# A nanobody against an MmcQ/YjbR family protein

The target was an MmcQ/YjbR family DNA-binding protein from Cytophagales.

Target sequence: MTNNQFAELVLSFEGVIEHAHFDRRAFKVDKKRIFTTLQESSQTANVRLSIEEQKIFCDYGPSIFPIPNKWGDQGWTTLDLAHLEKHLVLEILTSGYQLVFQK

Starting nanobody, numbered sequentially along the chain: QVQLQESGGGLVQPGGSLRLSCAASGSIFSISVIGWYRQDPGKGRELVALISIEDRPRYAGSVKGRFTISRDNAKNTVYLEMSSLKPEDTAVYYCNAISVSDSDRIDNFWGQGTQVTVSS

The predicted pose of the binder on its target:
């Protein structure tokens, strides 16, 4: 999946807006927290997942892994977009987007 | 162009049940994330439920345990079974589909909405 395809897919979810966040493109539902970011230079995305969902998706293979720090322990998960199919990325984004509305 | 049509809304007493349906005019649901959203007048649309391409249902906290989303790809139809309805569930309910094709096209479809009213 390309950087542009990822951004377009994220922005297709209702209420999602984009703004700059340091060296990344950040995506949030308006008036809620950031749930995903895109680093175009590495073609990677970070998505916040529940701990249960993080375990599920990380089992798919090495292209989905927790951020190797305390953010990963809180559910932040890296996607290596070059090695991921569109439908799997959409599945992960659906999980991250829905999490915004849990609390 | 594909169209979504909601049905099954109406007036119901608190504690009652309704089943909403969303029918598509074409075979798009097998490649789509489908959602139900609801909207009060003067507010933005709020997520109610999503069902993924892999048939994984997901719910907003306010409806979890009371609502069930499902789909029948053969009928091009998605359902929202609503139980234990409360006055705060009163809203216009919208069906949404985000479809991803192999040709890099992302289509975002919305229905016209169906009114659900829960009288106290």

Every structure and binding effect described here was predicted by computation rather than measured.

## CDR3 along the target's helices

The first candidate carried V100N. The binder's Val100, in CDR3, rested against the target's Lys86 and His87, and its backbone hydrogen-bonded to His87. With V100N introduced, the predicted affinity for the target fell sharply. No reliable bound arrangement emerged. Asparagine is close to valine in size but polar, so the likely problem was burying an amide where a hydrocarbon had fitted.

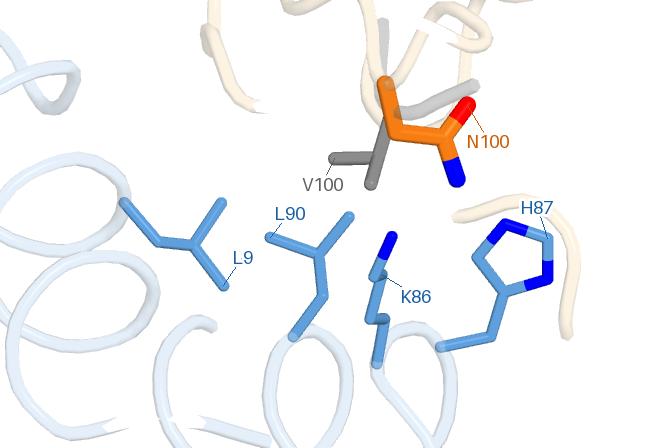
V100N laid onto the parent's pose beside target Leu9, Lys86, His87 and Leu90, with the old side chain gray, the new one orange and target residues blue. Each close-up shows one of several predicted models, with close polar atoms joined by dashes; only those that persist from model to model count as bonds in the text.

I106L changed a CDR3 isoleucine that lay against the target's Glu8 and Leu9. Per the model, binding after I106L moved downward relative to the parent. The leucine kept Glu8 but traded Leu9 for Ser12, and the binder's Val100 lost its backbone hydrogen bond to target His87. Since the two side chains are isomers, shape probably mattered: moving the branch point seemed to cost a useful hydrophobic contact.

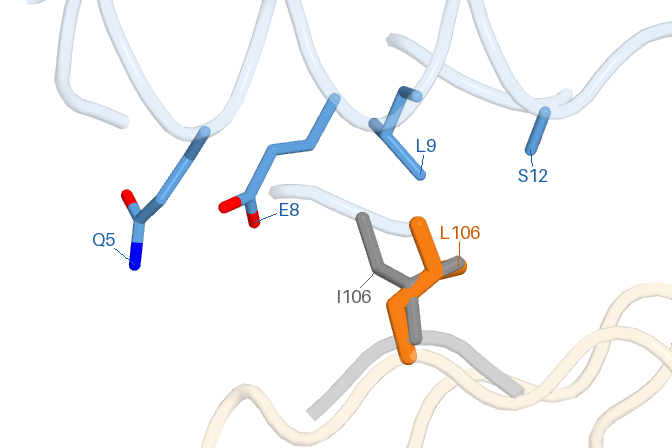
I106L beside target Gln5, Glu8, Leu9 and Ser12.

N108Y replaced a CDR3 asparagine that hydrogen-bonded to the backbone of target Ser12. With N108Y, the binder was predicted to grip the target less well. The tyrosine leaned on Ser12 without making that bond, and the link from binder Val100 to the target's His87 again lost its hydrogen bond. A bulky ring was apparently a poor exchange for a short, well-placed amide.

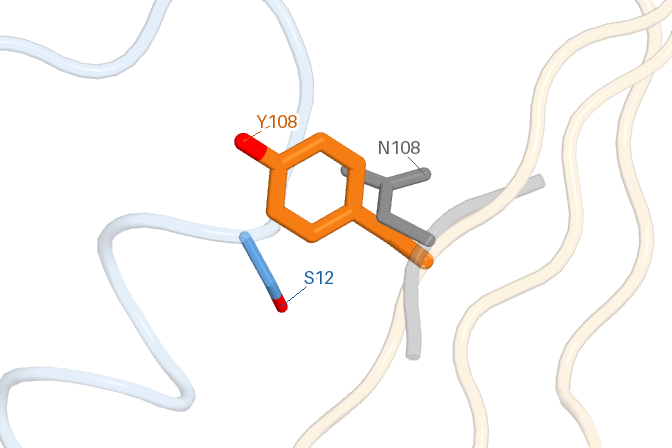
N108Y beside target Ser12.

## The CDR2 face and CDR3 position 107

Next came L50R, at a CDR2 leucine that sat against the target's Thr94 and Tyr97. Relative to the parent, computed affinity was greatly lowered. The model could not place this candidate with confidence. Arginine is long and costly to strip of water, and this largely nonpolar patch probably offered neither room nor a compensating charge.

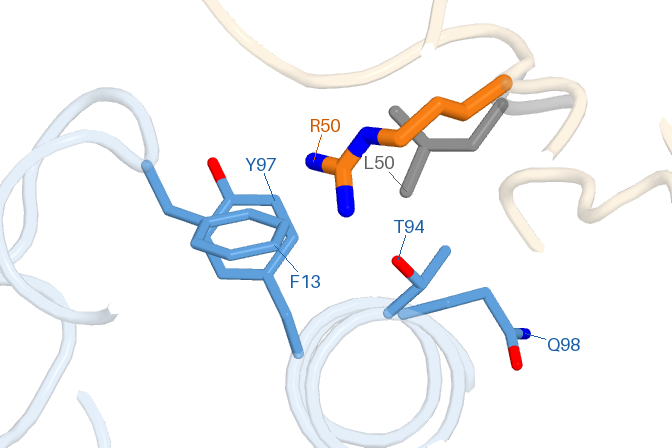
L50R laid onto the parent's pose beside target Phe13, Thr94, Tyr97 and Gln98.

D107E lengthened a CDR3 aspartate that had no lasting contact with the target. This candidate was predicted to bind about as tightly as the parent. The glutamate also stayed clear of the target, although binder Glu54 gained a backbone hydrogen bond to target Glu91. Keeping the same charge away from the interface plausibly changed little, and the mutation was not retained.

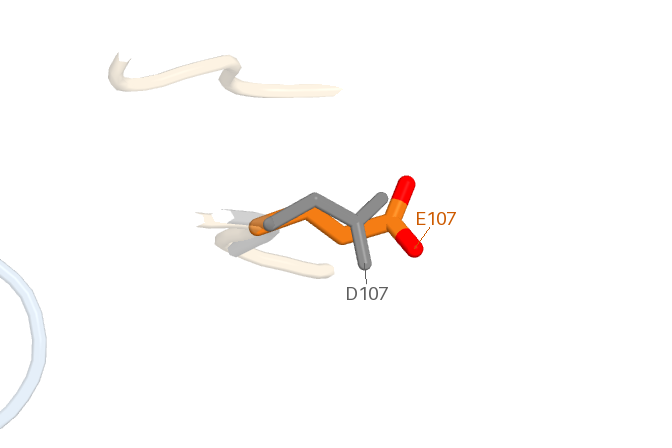
D107E, with no target residue close enough to be drawn.

R58E reversed a charge in CDR2. The binder's Arg58 formed a salt bridge with target Glu53 and lay across Thr94, Ser95 and Gln98. R58E rendered the binder far less potent at binding in the model. The glutamate still touched Ser95 and Gln98, but it brought a negative charge close to target Glu53. The pose shifted, and binder Val100 lost its backbone hydrogen bond. Repulsion between the carboxylates was the likely cause.

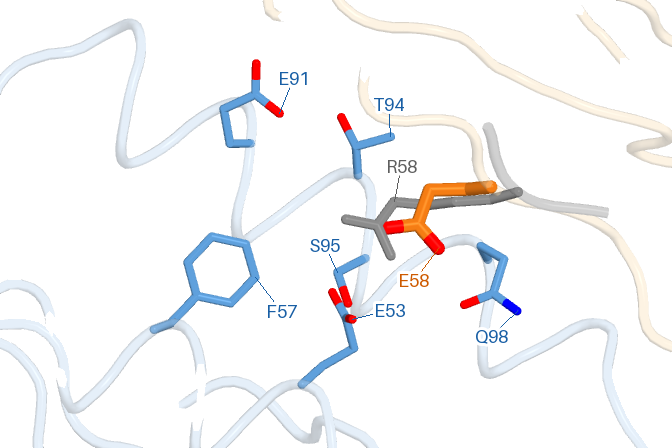
R58E beside target Glu53, Phe57, Glu91, Thr94, Ser95 and Gln98.

R56K+V100N altered the CDR2 arginine at position 56, also salt-bridged to target Glu53, along with the valine against target Lys86 and His87. With both introduced, predicted affinity dropped steeply. No dependable complex was obtained. V100N had done as much alone, so this candidate could not show whether lysine was an acceptable substitute for Arg56.

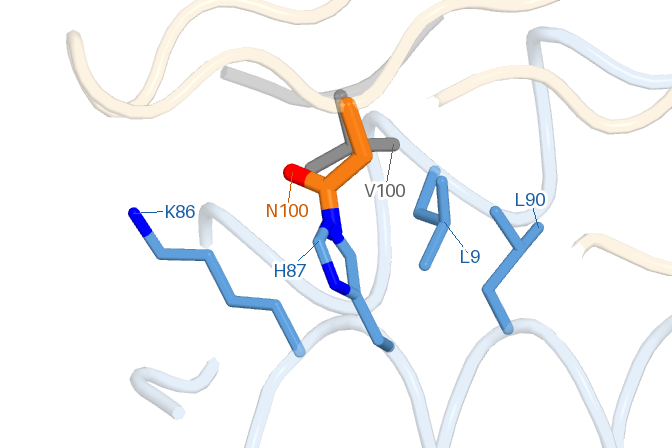
V100N from the R56K+V100N candidate, laid onto the parent's pose beside target Leu9, Lys86, His87 and Leu90.

S52N enlarged a CDR2 serine that hydrogen-bonded to target Glu91. Modelled binding after S52N moved far downward, and the binder's placement became uncertain. Asparagine can also donate hydrogen bonds, but it is larger and holds its donor farther from the backbone. The site probably required serine's short reach.

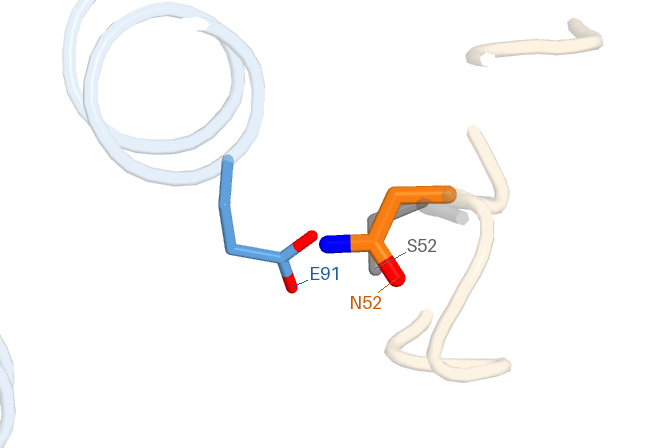
S52N laid onto the parent's pose beside target Glu91.

R58F put an aromatic ring in place of the arginine that paired with target Glu53 and covered Thr94, Ser95 and Gln98. With R58F, the binder was predicted to grip the target better, and this candidate became the parent. Phe58 gave up the salt bridge but kept the other contacts. Binder Leu50 reached target Gln98 and binder Glu54 gained a backbone hydrogen bond to Glu91, while backbone bonds from binder Tyr59 to Gln98 and from Gly61 to Phe101 disappeared.

The salt bridge was therefore dispensable. Read alongside R58E, the result suggested that this position benefited from broad coverage of the helix, which a neutral ring could supply without repelling target Glu53.

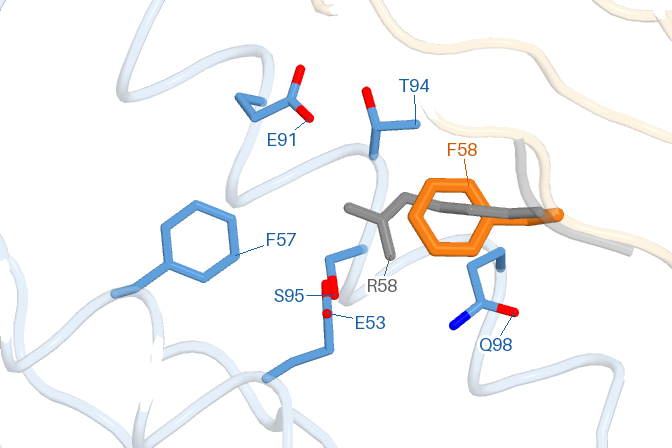
R58F beside target Glu53, Phe57, Glu91, Thr94, Ser95 and Gln98.

## The CDR3 tip and the residues around CDR2

D104G removed a CDR3 side chain that touched target Gln5 and Lys86, hydrogen-bonding to the first and forming a salt bridge with the second. Against the new parent, predicted affinity was lowered by a wide margin. The model found no convincing pose. Glycine forfeits those polar interactions and makes a loop more flexible, either of which might have mattered in this particular sequence.

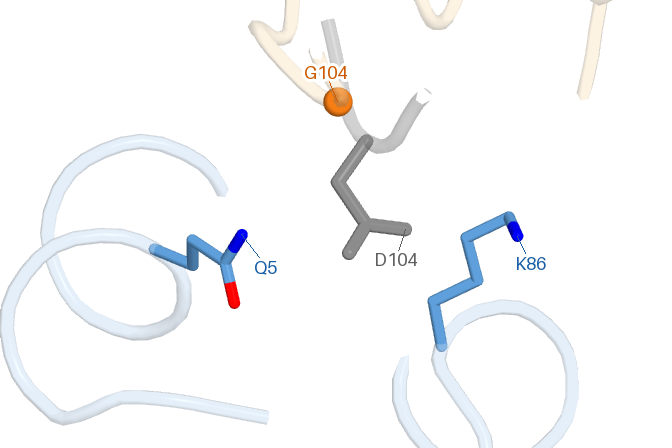
D104G laid onto the parent's pose beside target Gln5 and Lys86.

L50W+V100Q changed two hydrophobic binder residues: Leu50, now against target Tyr97 and Gln98, and Val100, against Lys86 and His87. The candidate was predicted to bind much more loosely than the parent, and its bound position was unresolved. Tryptophan may have been too large, and glutamine may have repeated the polarity problem of asparagine, but the two effects could not be separated.

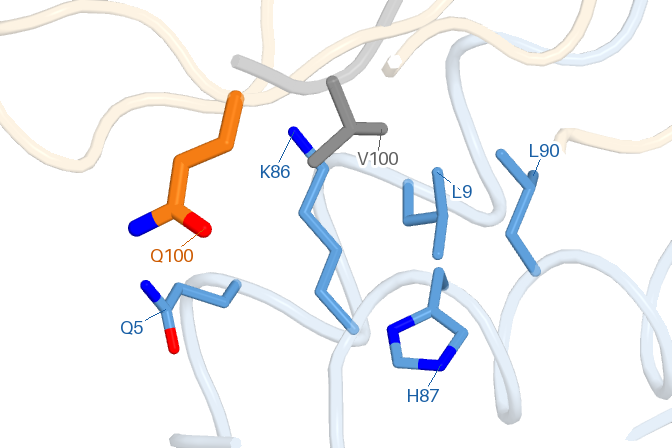
V100Q from the L50W+V100Q candidate, beside target Gln5, Leu9, Lys86, His87 and Leu90.

I53Y replaced a CDR2 isoleucine that touched target His87 and Glu91. The mutation left the binder neither more nor less potent in the prediction, and it was not kept. Tyr53 lay against His87 and Leu90 and made a backbone hydrogen bond to Glu91. Elsewhere, binder Leu50 lost contact with target Gln98, Val100 stopped packing against His87, and Asp104 stopped packing against Gln5. Gains and losses may have cancelled.

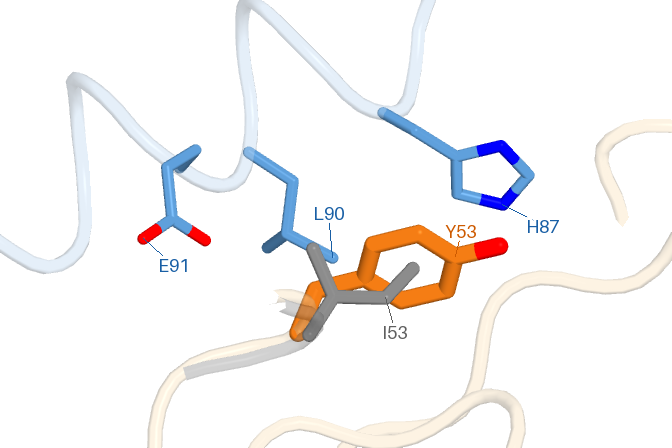
I53Y beside target His87, Leu90 and Glu91.

I34L+D104G combined a change at Ile34, a CDR1 residue with no persistent target contact, with removal of the aspartate that engaged target Gln5 and Lys86. With the pair introduced, predicted affinity rose, and this candidate became the parent. Leu34 still made no steady contact, and Gly104 only grazed Gln5 and Lys86. Binder Ile31 now met target His87, Ile53 met Leu90, and Phe58 reached Phe101 while leaving Thr94. Binder Leu50 lost Gln98, and Tyr59 lost its backbone hydrogen bond to Gln102.

D104G alone had fared very badly on the same parent, so I34L made the difference in that setting, although it was never tested by itself. The contacts did not explain why. Altered packing within the nanobody might have repositioned its loops and made Asp104 unnecessary.

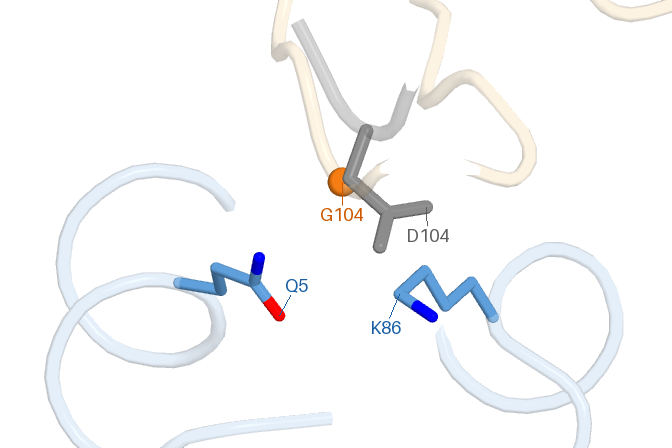
D104G from the I34L+D104G candidate, beside target Gln5 and Lys86.

D102A+S103K changed neighboring CDR3 residues held by backbone hydrogen bonds, Asp102 to target Lys86 and Ser103 to target Gln5. Per the model, binding moved steeply downward, with no trustworthy pose. Backbone bonds can survive a substitution, but only if the loop keeps its shape. The pair may have disturbed that shape or placed unwelcome positive charge near target Lys86; neither mutation could be singled out.

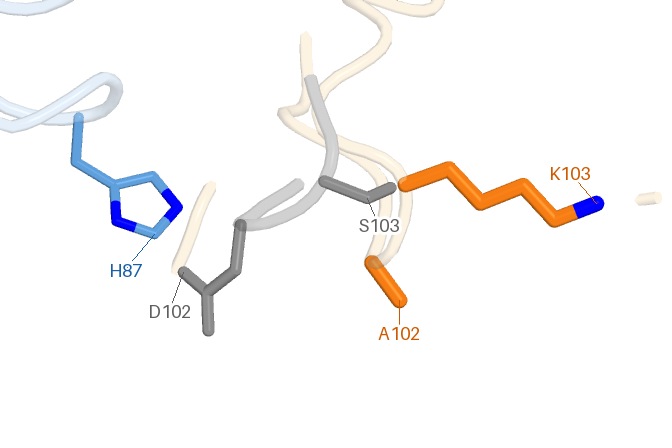
D102A+S103K laid onto the parent's pose beside target His87.

## CDR1 and CDR2 around the target's His87 and Leu90

I31T altered the CDR1 isoleucine that had come to rest on target His87. With I31T, the binder was expected to grip the target about as well as before, and the parent was retained. Threonine kept the contact. Both side chains branch at the beta carbon, so that shape may have been sufficient here despite the added hydroxyl.

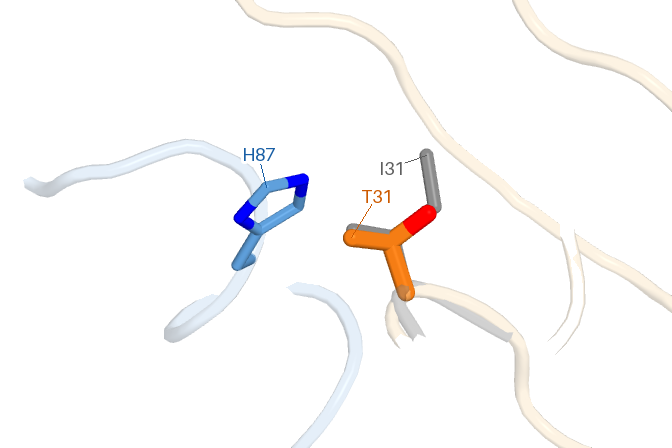
I31T beside target His87.

I31H+V33Q changed the same isoleucine together with CDR1 Val33, which lay against target Leu90 and Thr94. Relative to the parent, computed affinity was greatly lowered. His31 scarcely reached target His87, while Gln33 touched and hydrogen-bonded to Thr94 but no longer met Leu90. The new bond apparently could not repay the lost packing, though the blame could not be divided between the mutations.

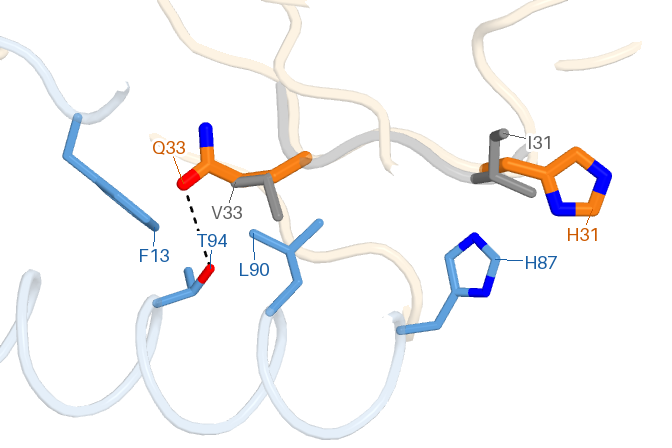
I31H+V33Q beside target Phe13, His87, Leu90 and Thr94.

I53L exchanged the CDR2 isoleucine, which now touched target Leu90 and hydrogen-bonded through its backbone to Glu91. The candidate was predicted to bind much like the parent and was not adopted. Leucine preserved both interactions and added contact with target His87. Together with I53Y, this suggested a position that accommodated hydrophobic side chains of different shapes.

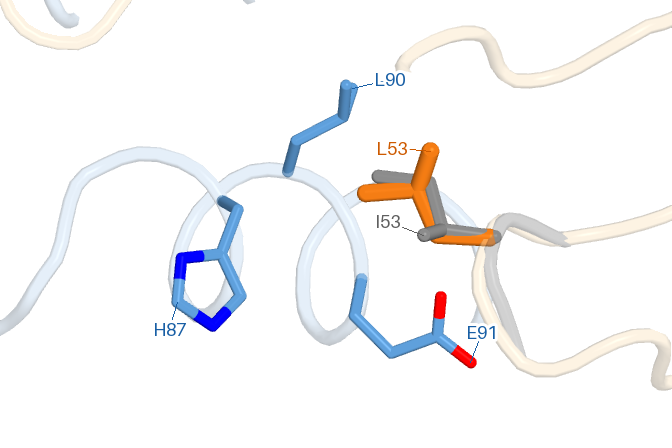
I53L beside target His87, Leu90 and Glu91.

## The whole interface

The best design overall carried I34L+R58F+D104G. It was predicted to bind far better than the starting nanobody, with a confidently modelled interface.

Final sequence: QVQLQESGGGLVQPGGSLRLSCAASGSIFSISVLGWYRQDPGKGRELVALISIEDRPFYAGSVKGRFTISRDNAKNTVYLEMSSLKPEDTAVYYCNAISVSDSGRIDNFWGQGTQVTVSS

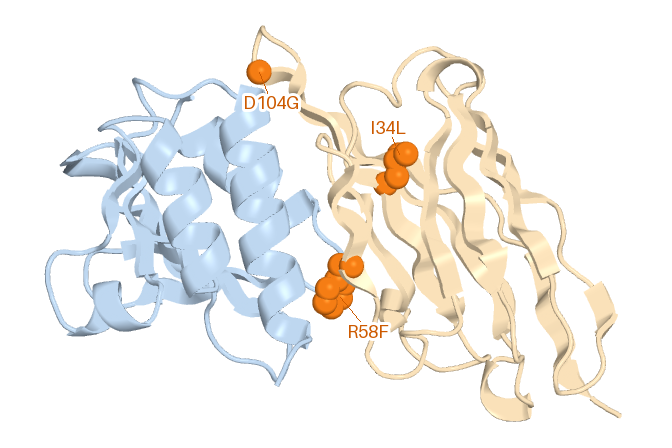
The final complex, with the target pale blue, the binder pale orange and the side chains that differ from the start shown as orange spheres.

The predictions favor a binder that covers the target's helices with well-fitted hydrophobic side chains. In the final design, binder Val100 met target Leu9, Lys86, His87 and Leu90; Val33 met Leu90 and Thr94; Leu50 met Tyr97; and Ile106 met Gln5, Glu8 and Leu9. An aromatic residue was favored at binder position 58, where Phe58 ended up against target Gln98, Phe101 and Gln102.

Short polar side chains are favored at two binder positions: Ser52 for target Glu91, and Asn108 for the backbone of target Ser12. The binder also kept Arg56's salt bridge to target Glu53, CDR3 backbone bonds to Gln5, Lys86 and His87, and framework contacts with Glu14 and Phe101, although their individual value was not isolated. Binder positions 31, 53 and 107 tolerated some change without predicted gain.

The predictions argue against a polar amide at binder position 100, arginine at 50, negative charge at 58, larger side chains at 52 or 108, and leucine at 106. They favor glycine at 104 only in the company of Leu34.